# Side-chain replacements in an antibody Fv modelled against a DUF2190 family protein

A surface rich in glycine, serine and threonine offers few large side chains to grip, so a binder must make use of small polar groups and exposed backbone. This was the problem posed by the target, a DUF2190 family protein from Aurantimonadaceae. All structures and outcomes here were computed, and none was tested experimentally.

Target sequence: MRDFSRDIKAEQALAPAIRVGSATGGGVDRLGFEALTFAIHAGDWTDGTHTVSADHSDDGTTWESIPADQIIGAFPVVSAVGAENTITMVGYIGDRRYVRAKSTVTGSPVTGAAIGISVLLGRAHSRPVAA

Starting Fv: VH: QVQLQQSGAELVKPGASVKLSCKASGYDFTKFGMYWVKQRPGQGLEWIGEIYPSRDKTNFNEKFKSKATLTVDKSSSTAYMQLSSLTSEDSAVYYCTRLAPPDYWGQGTLVTVSA VL: DIQMTQSPASLSVSVGETVTITCRASENVGDQFAWYQQKQGKSPQLLVYAADDLADGVPSRFSGSGSGTQYSLKINSLQSEDFGSYYCQHDLKGSITFGGGTKLEIK

In silico complex, binder last:
Amino acid sequence: MRDFSRDIKAEQALAPAIRVGSATGGGVDRLGFEALTFAIHAGDWTDGTHTVSADHSDDGTTWESIPADQIIGAFPVVSAVGAENTITMVGYIGDRRYVRAKSTVTGSPVTGAAIGISVLLGRAHSRPVAA
Amino acid sequence: QVQLQQSGAELVKPGASVKLSCKASGYDFTKFGMYWVKQRPGQGLEWIGEIYPSRDKTNFNEKFKSKATLTVDKSSSTAYMQLSSLTSEDSAVYYCTRLAPPDYWGQGTLVTVSA
Amino acid sequence: DIQMTQSPASLSVSVGETVTITCRASENVGDQFAWYQQKQGKSPQLLVYAADDLADGVPSRFSGSGSGTQYSLKINSLQSEDFGSYYCQHDLKGSITFGGGTKLEIK
Repeated sequence: MRDFSRDIKAEQALAPAIRVGSATGGGVDRLGFEALTFAIHAGDWTDGTHTVSADHSDDGTTWESIPADQIIGAFPVVSAVGAENTITMVGYIGDRRYVRAKSTVTGSPVTGAAIGISVLLGRAHSRPVAA
Repeated sequence: QVQLQQSGAELVKPGASVKLSCKASGYDFTKFGMYWVKQRPGQGLEWIGEIYPSRDKTNFNEKFKSKATLTVDKSSSTAYMQLSSLTSEDSAVYYCTRLAPPDYWGQGTLVTVSA
Repeated sequence: DIQMTQSPASLSVSVGETVTITCRASENVGDQFAWYQQKQGKSPQLLVYAADDLADGVPSRFSGSGSGTQYSLKINSLQSEDFGSYYCQHDLKGSITFGGGTKLEIK
């Protein structure tokens, strides 16, 4: 297989931005897909503690934190040089229809960090013939 | 088992300087920032500044920029705060704290400035 | 200069009561808002971050709410271990301010 761009759908969960404050992304609807992965892109980091987390929802309006036992991997904390310019993949094995990503900033960053988050959706419900 | 162990109480004279320490254990010191907070007796909390050990980067509350100096020693996992030109206004408990949920705090160091 | 006006300054209540503490910011602080608890003789501890997210290990009887300039901390069914001081805090870009505190005394 040389390409899988037609096998996945990417949604912007948290718009890429240089962040000095907390942000909550919009809801991402997984309808029609069985697999969901967060892709957390950290660019340059200078200061601040940037804690990534996610919520899930049945209706897209009432949100709860995703329990740790429904996560594959770990959401990053971007607070050091070793965390900058990385991509972290975090799987979601829960069954809720909507997810959203969050970046919580603590401390008093002046410059902050570049953070963006995508949701990658796979295993479309109408795809079983391809697998 | 994350612990922040602060140095003992200080009794100092006006005009002097003091250097407080905060020794971290139970985690990788270079992966998190360290914050410093002041609490005068019977009063609330004031944010002094923060330091990020991996980059040796500091940020300050403007009120404390000329009062406090923040440094780290990565080999001993210890953060330091030096307070200069002490006055009675500097008499307080000083806390170090690790940035991120969950937070971890040192036990505090009492500084008393007395003639 | 974002000012944080916290009320009440002190409160005496009985175990089992519901308590609400309020904090008003002088300008919109959005989700850059937190609540801390400090028990007598102890260090502060984070209770709520991002306005309404409970820190790990905080009992569900605590809840944070609000947005913009008006925020509340609610304690349902107060327990004896809940006495102490409570502080609101914002951390909007380059400016960090704590509220004046609320001393919660158990009758």

Binder residues carry the prefix HC (heavy chain) or LC (light chain), and unprefixed residues belong to the target. Numbering runs sequentially along each chain, without an antibody scheme. Each variant was built on, and compared with, the running best.

## LC G94A

LC G94, in CDR-L3, grazed P109. Its replacement gave parity in predicted affinity. The added methyl group lay against V110, apparently to little benefit, and the starting design was retained.

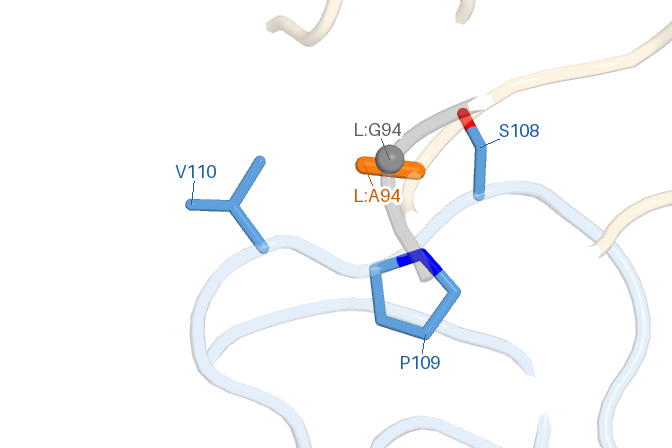
LC G94A is shown near S108, P109 and V110, with old side chains gray, new ones orange and target residues blue in all close-ups. Only one of the repeated predictions is pictured each time, with dashes for its possible hydrogen bonds; a bond that most other predictions lack is treated as absent in the text.

## HC N59L, HC P101G, LC Y49K and LC D91T

HC N59 hydrogen-bonded to D47 and the S108 backbone, and framework residue LC Y49 rested on T104. HC P101 skimmed T51 and T106, as LC D91 did V105 through G107. Under this variant, the predicted interaction was strongly disfavoured. No reliable pose emerged, so the loss could not be assigned to any one replacement, and all were discarded.

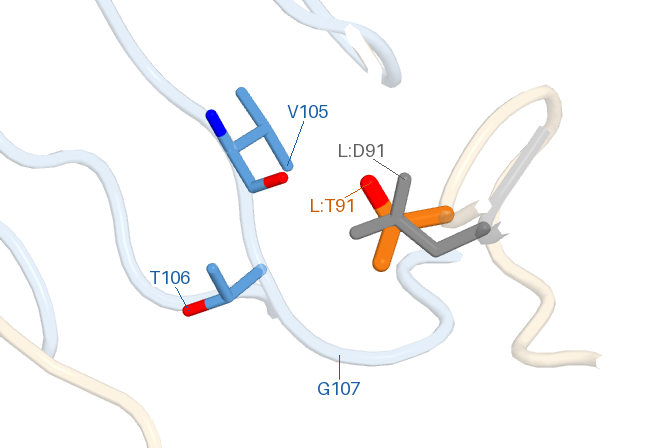
LC D91T is overlaid on the earlier pose beside V105, T106 and G107.

## HC Y52S and LC D91S

HC Y52, in CDR-H2, lay against W45, D47 and G48 and bonded to the G48 backbone, while LC D91 lightly touched V105 through G107. Per the model, binding moved sharply downward, with no credible complex, and the pair was dropped. Serine probably could not fill the space of the aromatic ring, although the LC replacement may have contributed.

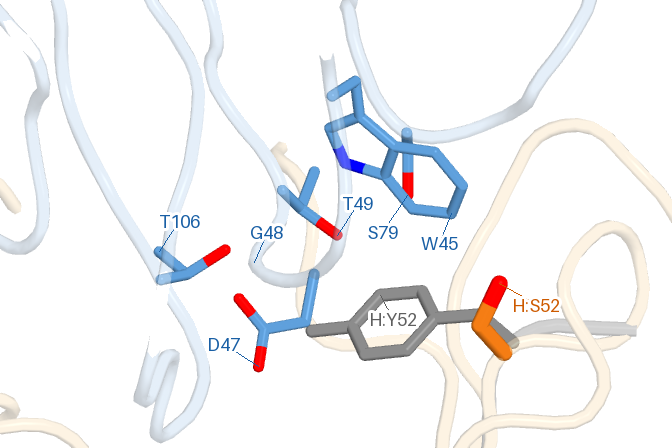
HC Y52S is overlaid on the earlier pose near W45, D47 and G48.

## HC E50K

HC E50, in CDR-H2, contacted G107 and S108 and hydrogen-bonded to the latter's backbone and side chain. Its replacement brought a gain in predicted affinity and became the running best.

HC K50 bonded to the backbone of both residues, probably because an ammonium group can donate to exposed carbonyls where a carboxylate cannot. The LC D91 backbone gained a bond to S108, and HC A100 met T49. These changes apparently outweighed the loss of the HC K57 salt bridge and HC N59 hydrogen bond to D47.

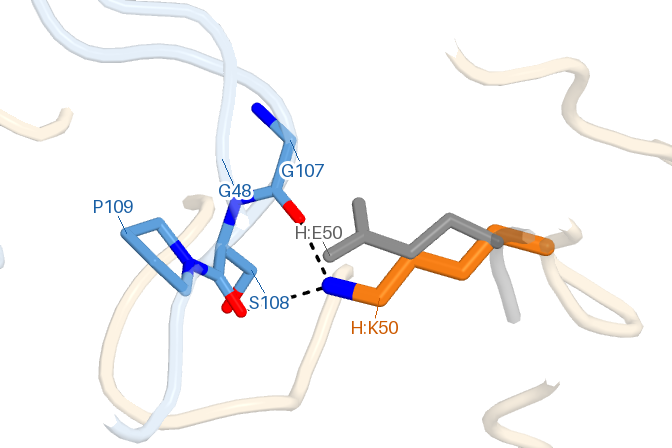
HC E50K is shown beside G107, S108 and P109.

## HC F32Y, HC L99I, HC P101V and LC D31L

HC F32, in CDR-H1, rested on T49 and V77. In CDR-H3, HC L99 bonded to T106 through its backbone and HC P101 leaned on the same residue. LC D31, in CDR-L1, brushed S22. The modelled interaction was favoured under this variant, and all the replacements were carried forward.

LC L31 now sat against S22, and HC Y32 kept the earlier ring contacts. HC I99 and HC V101 touched the target only lightly, and HC A100 lost its packing on T49. Exchanging a carboxylate for nonpolar contact may have helped, but no replacement was isolated.

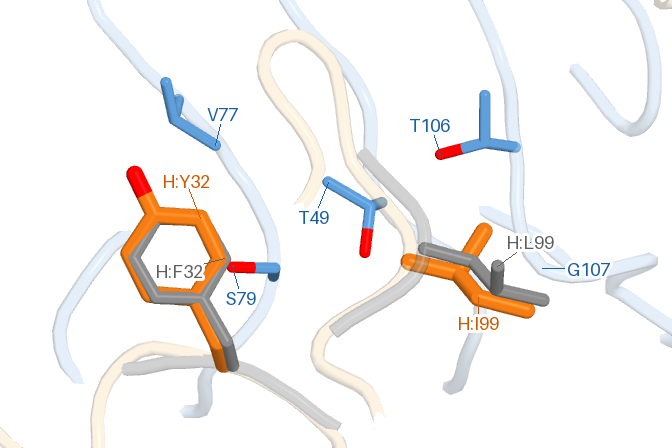
HC F32Y and HC L99I are shown near T49, V77, T106 and G107.

## HC Y35G, HC R55L, LC K93R and LC G94R

HC Y35 covered G107. HC R55, in CDR-H2, contacted W45 and V81, bonded to the W45 backbone and formed a salt bridge with E84. LC K93 grazed S108, to which the LC G94 backbone was now hydrogen-bonded. Computed binding fell steeply, no dependable pose was found, and the set was rejected. Removing a ring and adding bulk beside S108 were both plausible causes.

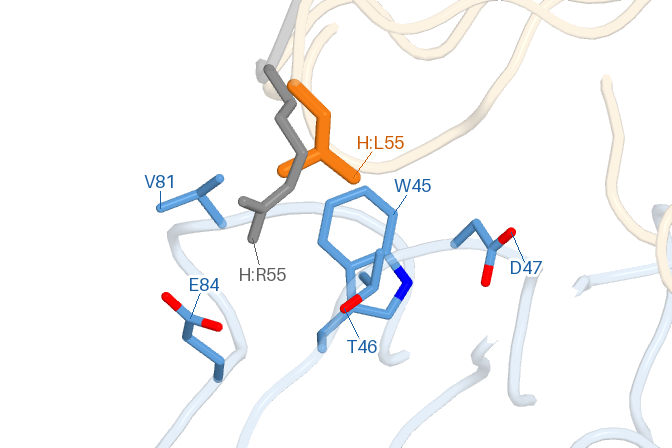
HC R55L is overlaid on the earlier pose near W45, V81 and E84.

## HC R55N and LC L31I

HC R55 engaged W45, V81 and E84, and LC L31 lay on S22. Predicted affinity stayed about level, leaving the running best in place. LC I31 still met S22, but HC N55 kept only V81. The HC K57 contact with D47 and the LC D53 salt bridge to K102 also disappeared. These salt bridges were therefore probably dispensable, unless the isoleucine compensated.

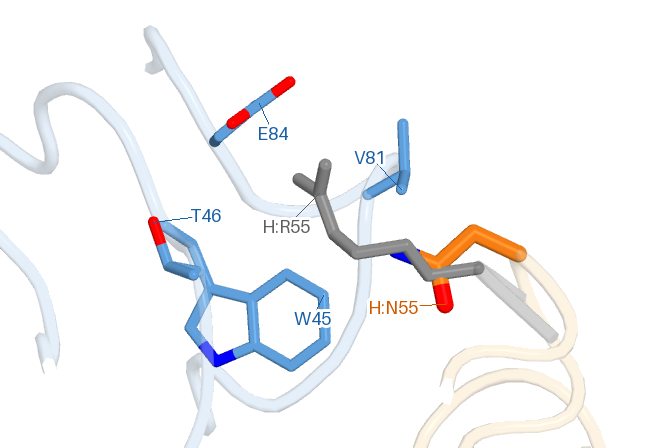
HC R55N is shown near W45, T46, V81 and E84.

## HC K31S

HC K31, in CDR-H1, bonded to S79 through its backbone. The predicted interaction was essentially unaffected, and the replacement was not adopted. Serine only skimmed S79 and A80, suggesting that neither the lysine nor that bond contributed much.

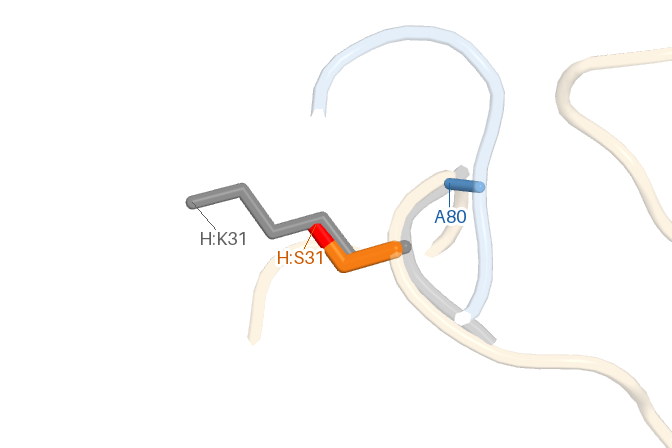
HC K31S is shown beside A80.

## HC Y32R, HC Y35L, HC Y52M and HC S54H

HC Y32 lay on T49 and V77, HC Y35 on G107, and HC Y52 on W45, D47 and G48. HC S54 fitted against A80 and V81, bonding to the V81 backbone. Per the model, binding moved far downward, without a trustworthy pose, and the variant was abandoned. Stripping the aromatic rings while enlarging a closely fitted serine probably spoiled the shape match.

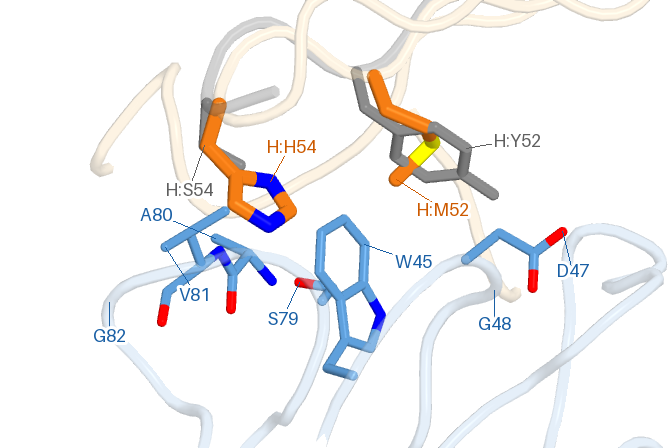
HC Y52M and HC S54H are overlaid on the earlier pose near W45, G48, A80 and V81.

## LC S95Y

LC S95, in CDR-L3, bonded to S108 through its backbone. The variant showed parity in predicted affinity and was not kept. Tyrosine preserved the bond and added no contact, consistent with a position that contributed mainly backbone.

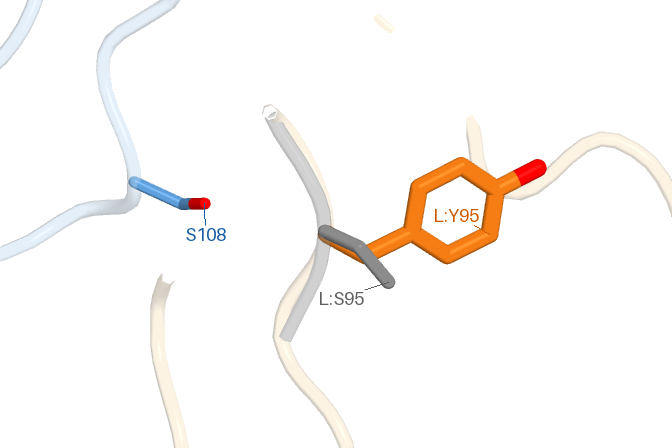
LC S95Y is shown beside S108.

## LC G94T

The LC G94 backbone hydrogen-bonded to both the backbone and side chain of S108. With threonine, the modelled interaction was strongly disfavoured, so glycine stayed. LC T94 reached V110, but its bonds to S108 vanished, as did that from the LC L92 backbone. The branched side chain probably disturbed the close approach of the loops. The smaller alanine had been tolerated, though in a design that lacked these bonds.

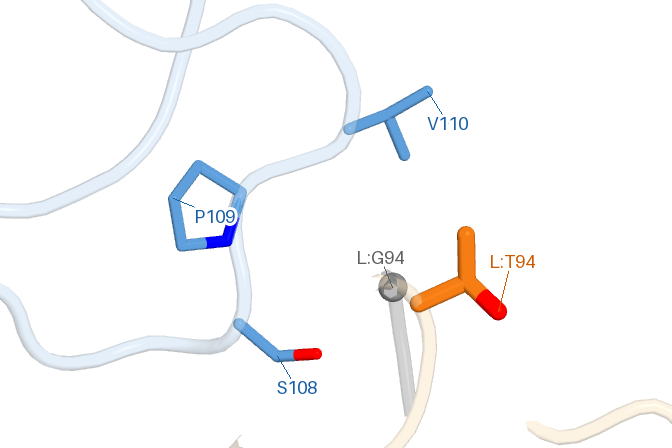
LC G94T is shown near S108, P109 and V110.

## HC R55W

HC R55 contacted W45 and V81, with polar bonds to the W45 backbone and E84. Computed binding moved downward, and arginine was retained. Tryptophan lay against W45, T46 and V81 without those bonds, and HC K57 lost D47. Because the asparagine variant had shed the same interactions at little predicted cost, the rigid bulk of the indole was the likelier problem.

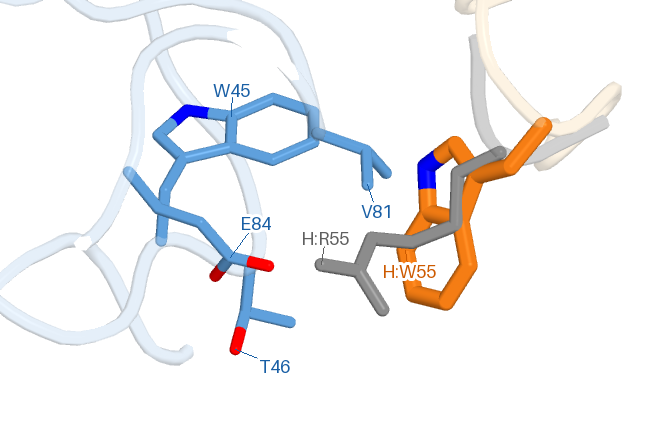
HC R55W is shown near W45, T46, V81 and E84.

## HC K31D, HC K57T, LC Q32Y and LC I96T

The HC K31 backbone bonded to S79, HC K57 touched D47, and LC I96 touched G107. LC Q32, in CDR-L1, rested on G21 and hydrogen-bonded to S22 and the backbones of S22 and V105. Predicted affinity suffered a large loss, no convincing pose remained, and nothing was carried forward. Losing the glutamine's bonds was one possible cause among several.

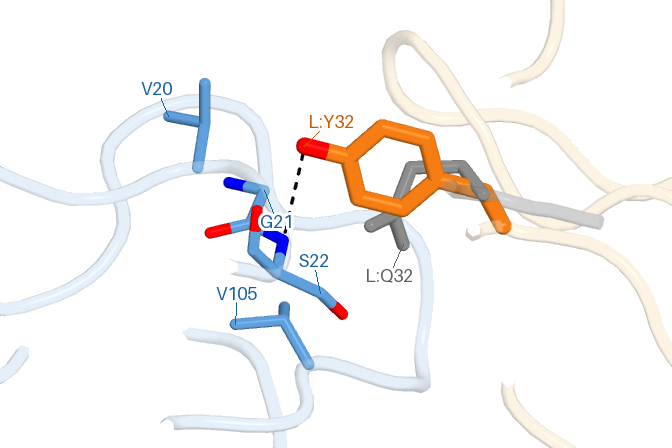
LC Q32Y is overlaid on the earlier pose near G21, S22 and V105.

## LC Q32N

LC Q32 linked G21 and S22 to the V105 backbone. Under this variant the predicted interaction was disfavoured, and glutamine remained. Asparagine kept G21 and the S22 backbone bond but lost the bonds to V105 and the S22 side chain, probably because it was a methylene too short. LC L31 gained contact with A23, while HC S54 lost its packing on V81.

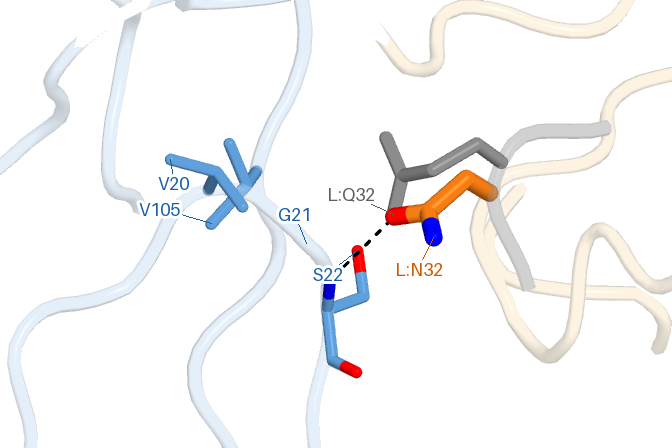
LC Q32N is shown near G21, S22 and V105.

## HC A100G and HC V101I

In CDR-H3, HC A100 grazed T49 and T106, and HC V101 grazed T51, T104 and T106. Per the model, binding moved upward, and this variant became the running best.

HC I101 settled against T104 and T106, HC I99 also packed against T106, and HC G100 remained in light contact. HC Y52 exchanged its G48 bond for bonds to the backbone and side chain of T49. It lost contact with D47, as HC Y32 did with T49. The longer isoleucine plausibly covered the threonines better, perhaps with glycine letting the loop adjust, but the effects were not separated.

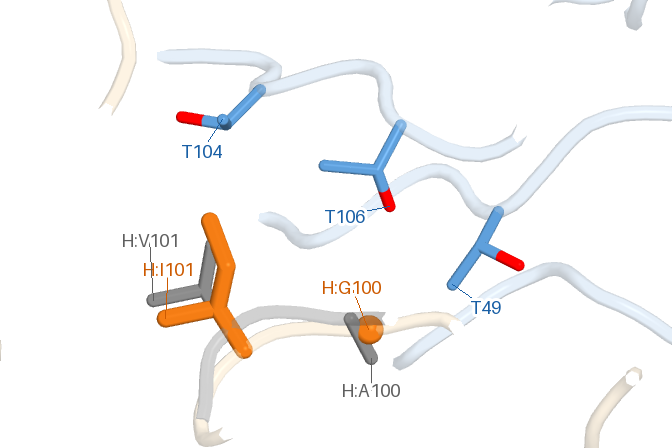
HC A100G and HC V101I are shown near T49, T104 and T106.

## HC Y52F and HC K57R

HC Y52 lay on W45 and G48 and bonded to T49, while HC K57 rested on D47. The result was a loss of predicted affinity, and the pair was set aside. HC F52 contacted W45, D47 and G48 without bonding to T49, and HC R57 merely brushed T46. HC I101 gained T51 and LC I96 replaced HC I99 against G107, but LC G94 lost its bond to the S108 backbone. The missing hydroxyl was a plausible, unisolated cause.

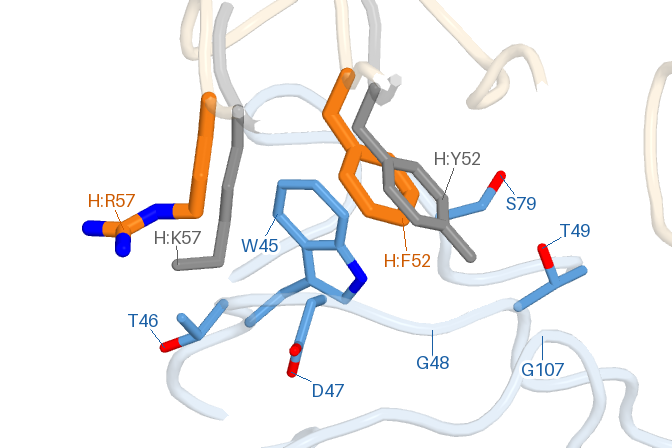
HC Y52F and HC K57R are shown near W45, T46, D47, G48 and T49.

## LC Q32F and LC G94F

LC Q32 rested on G21 and bonded to S22 and V105, and the LC G94 backbone bonded to S108. The modelled interaction was heavily disfavoured, with no reliable pose, and the variant was discarded. Phenylalanine probably suited neither site, lacking the amide of one residue and the compactness of the other.

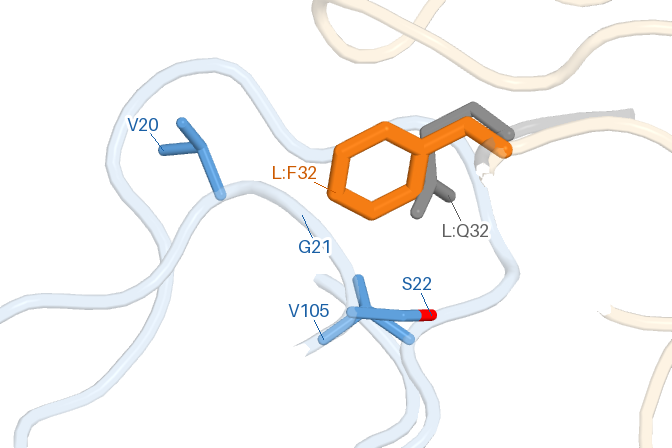
LC Q32F is overlaid on the earlier pose near G21, S22 and V105.

## The resulting design

The best design carried HC F32Y, HC E50K, HC L99I, HC A100G, HC P101I and LC D31L. Its interface was modelled with confidence, and its predicted binding was far better than that of the start.

Final Fv: VH: QVQLQQSGAELVKPGASVKLSCKASGYDFTKYGMYWVKQRPGQGLEWIGKIYPSRDKTNFNEKFKSKATLTVDKSSSTAYMQLSSLTSEDSAVYYCTRIGIPDYWGQGTLVTVSA VL: DIQMTQSPASLSVSVGETVTITCRASENVGLQFAWYQQKQGKSPQLLVYAADDLADGVPSRFSGSGSGTQYSLKINSLQSEDFGSYYCQHDLKGSITFGGGTKLEIK

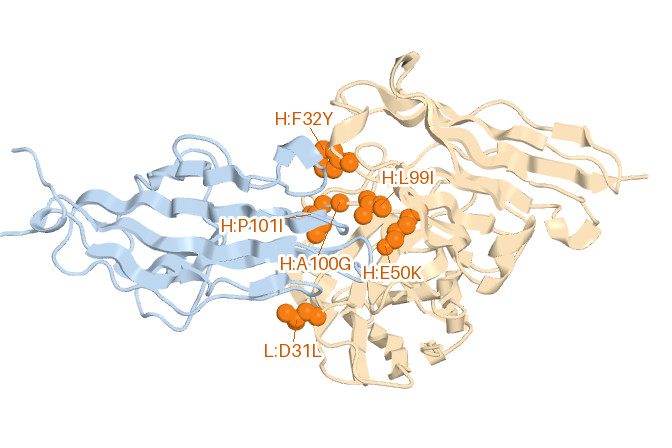
The final complex is shown with the target pale blue, the binder pale orange and side chains that differ from the start as orange spheres.

## What the target wants from a binder

The predictions favoured hydrogen bonding to the G107–S108 loop, with lysine at HC 50 and glycine at LC 94 allowing the CDR-L3 backbone to approach. They also favoured glutamine at LC 32, long enough to span S22 and V105. With support only from combined replacements, they favoured isoleucines at HC 99 and HC 101 over the T104–G107 stretch, glycine at HC 100, and tyrosines at HC 52 against W45 and T49, HC 35 against G107 and HC 32 against V77.

HC 31 and LC 95 tolerated the replacements tried alone, and the salt bridges appeared secondary. The predictions argued against branched or bulky residues at LC 94, a shorter or aromatic residue at LC 32, tryptophan at HC 55, and removing several interface rings at once.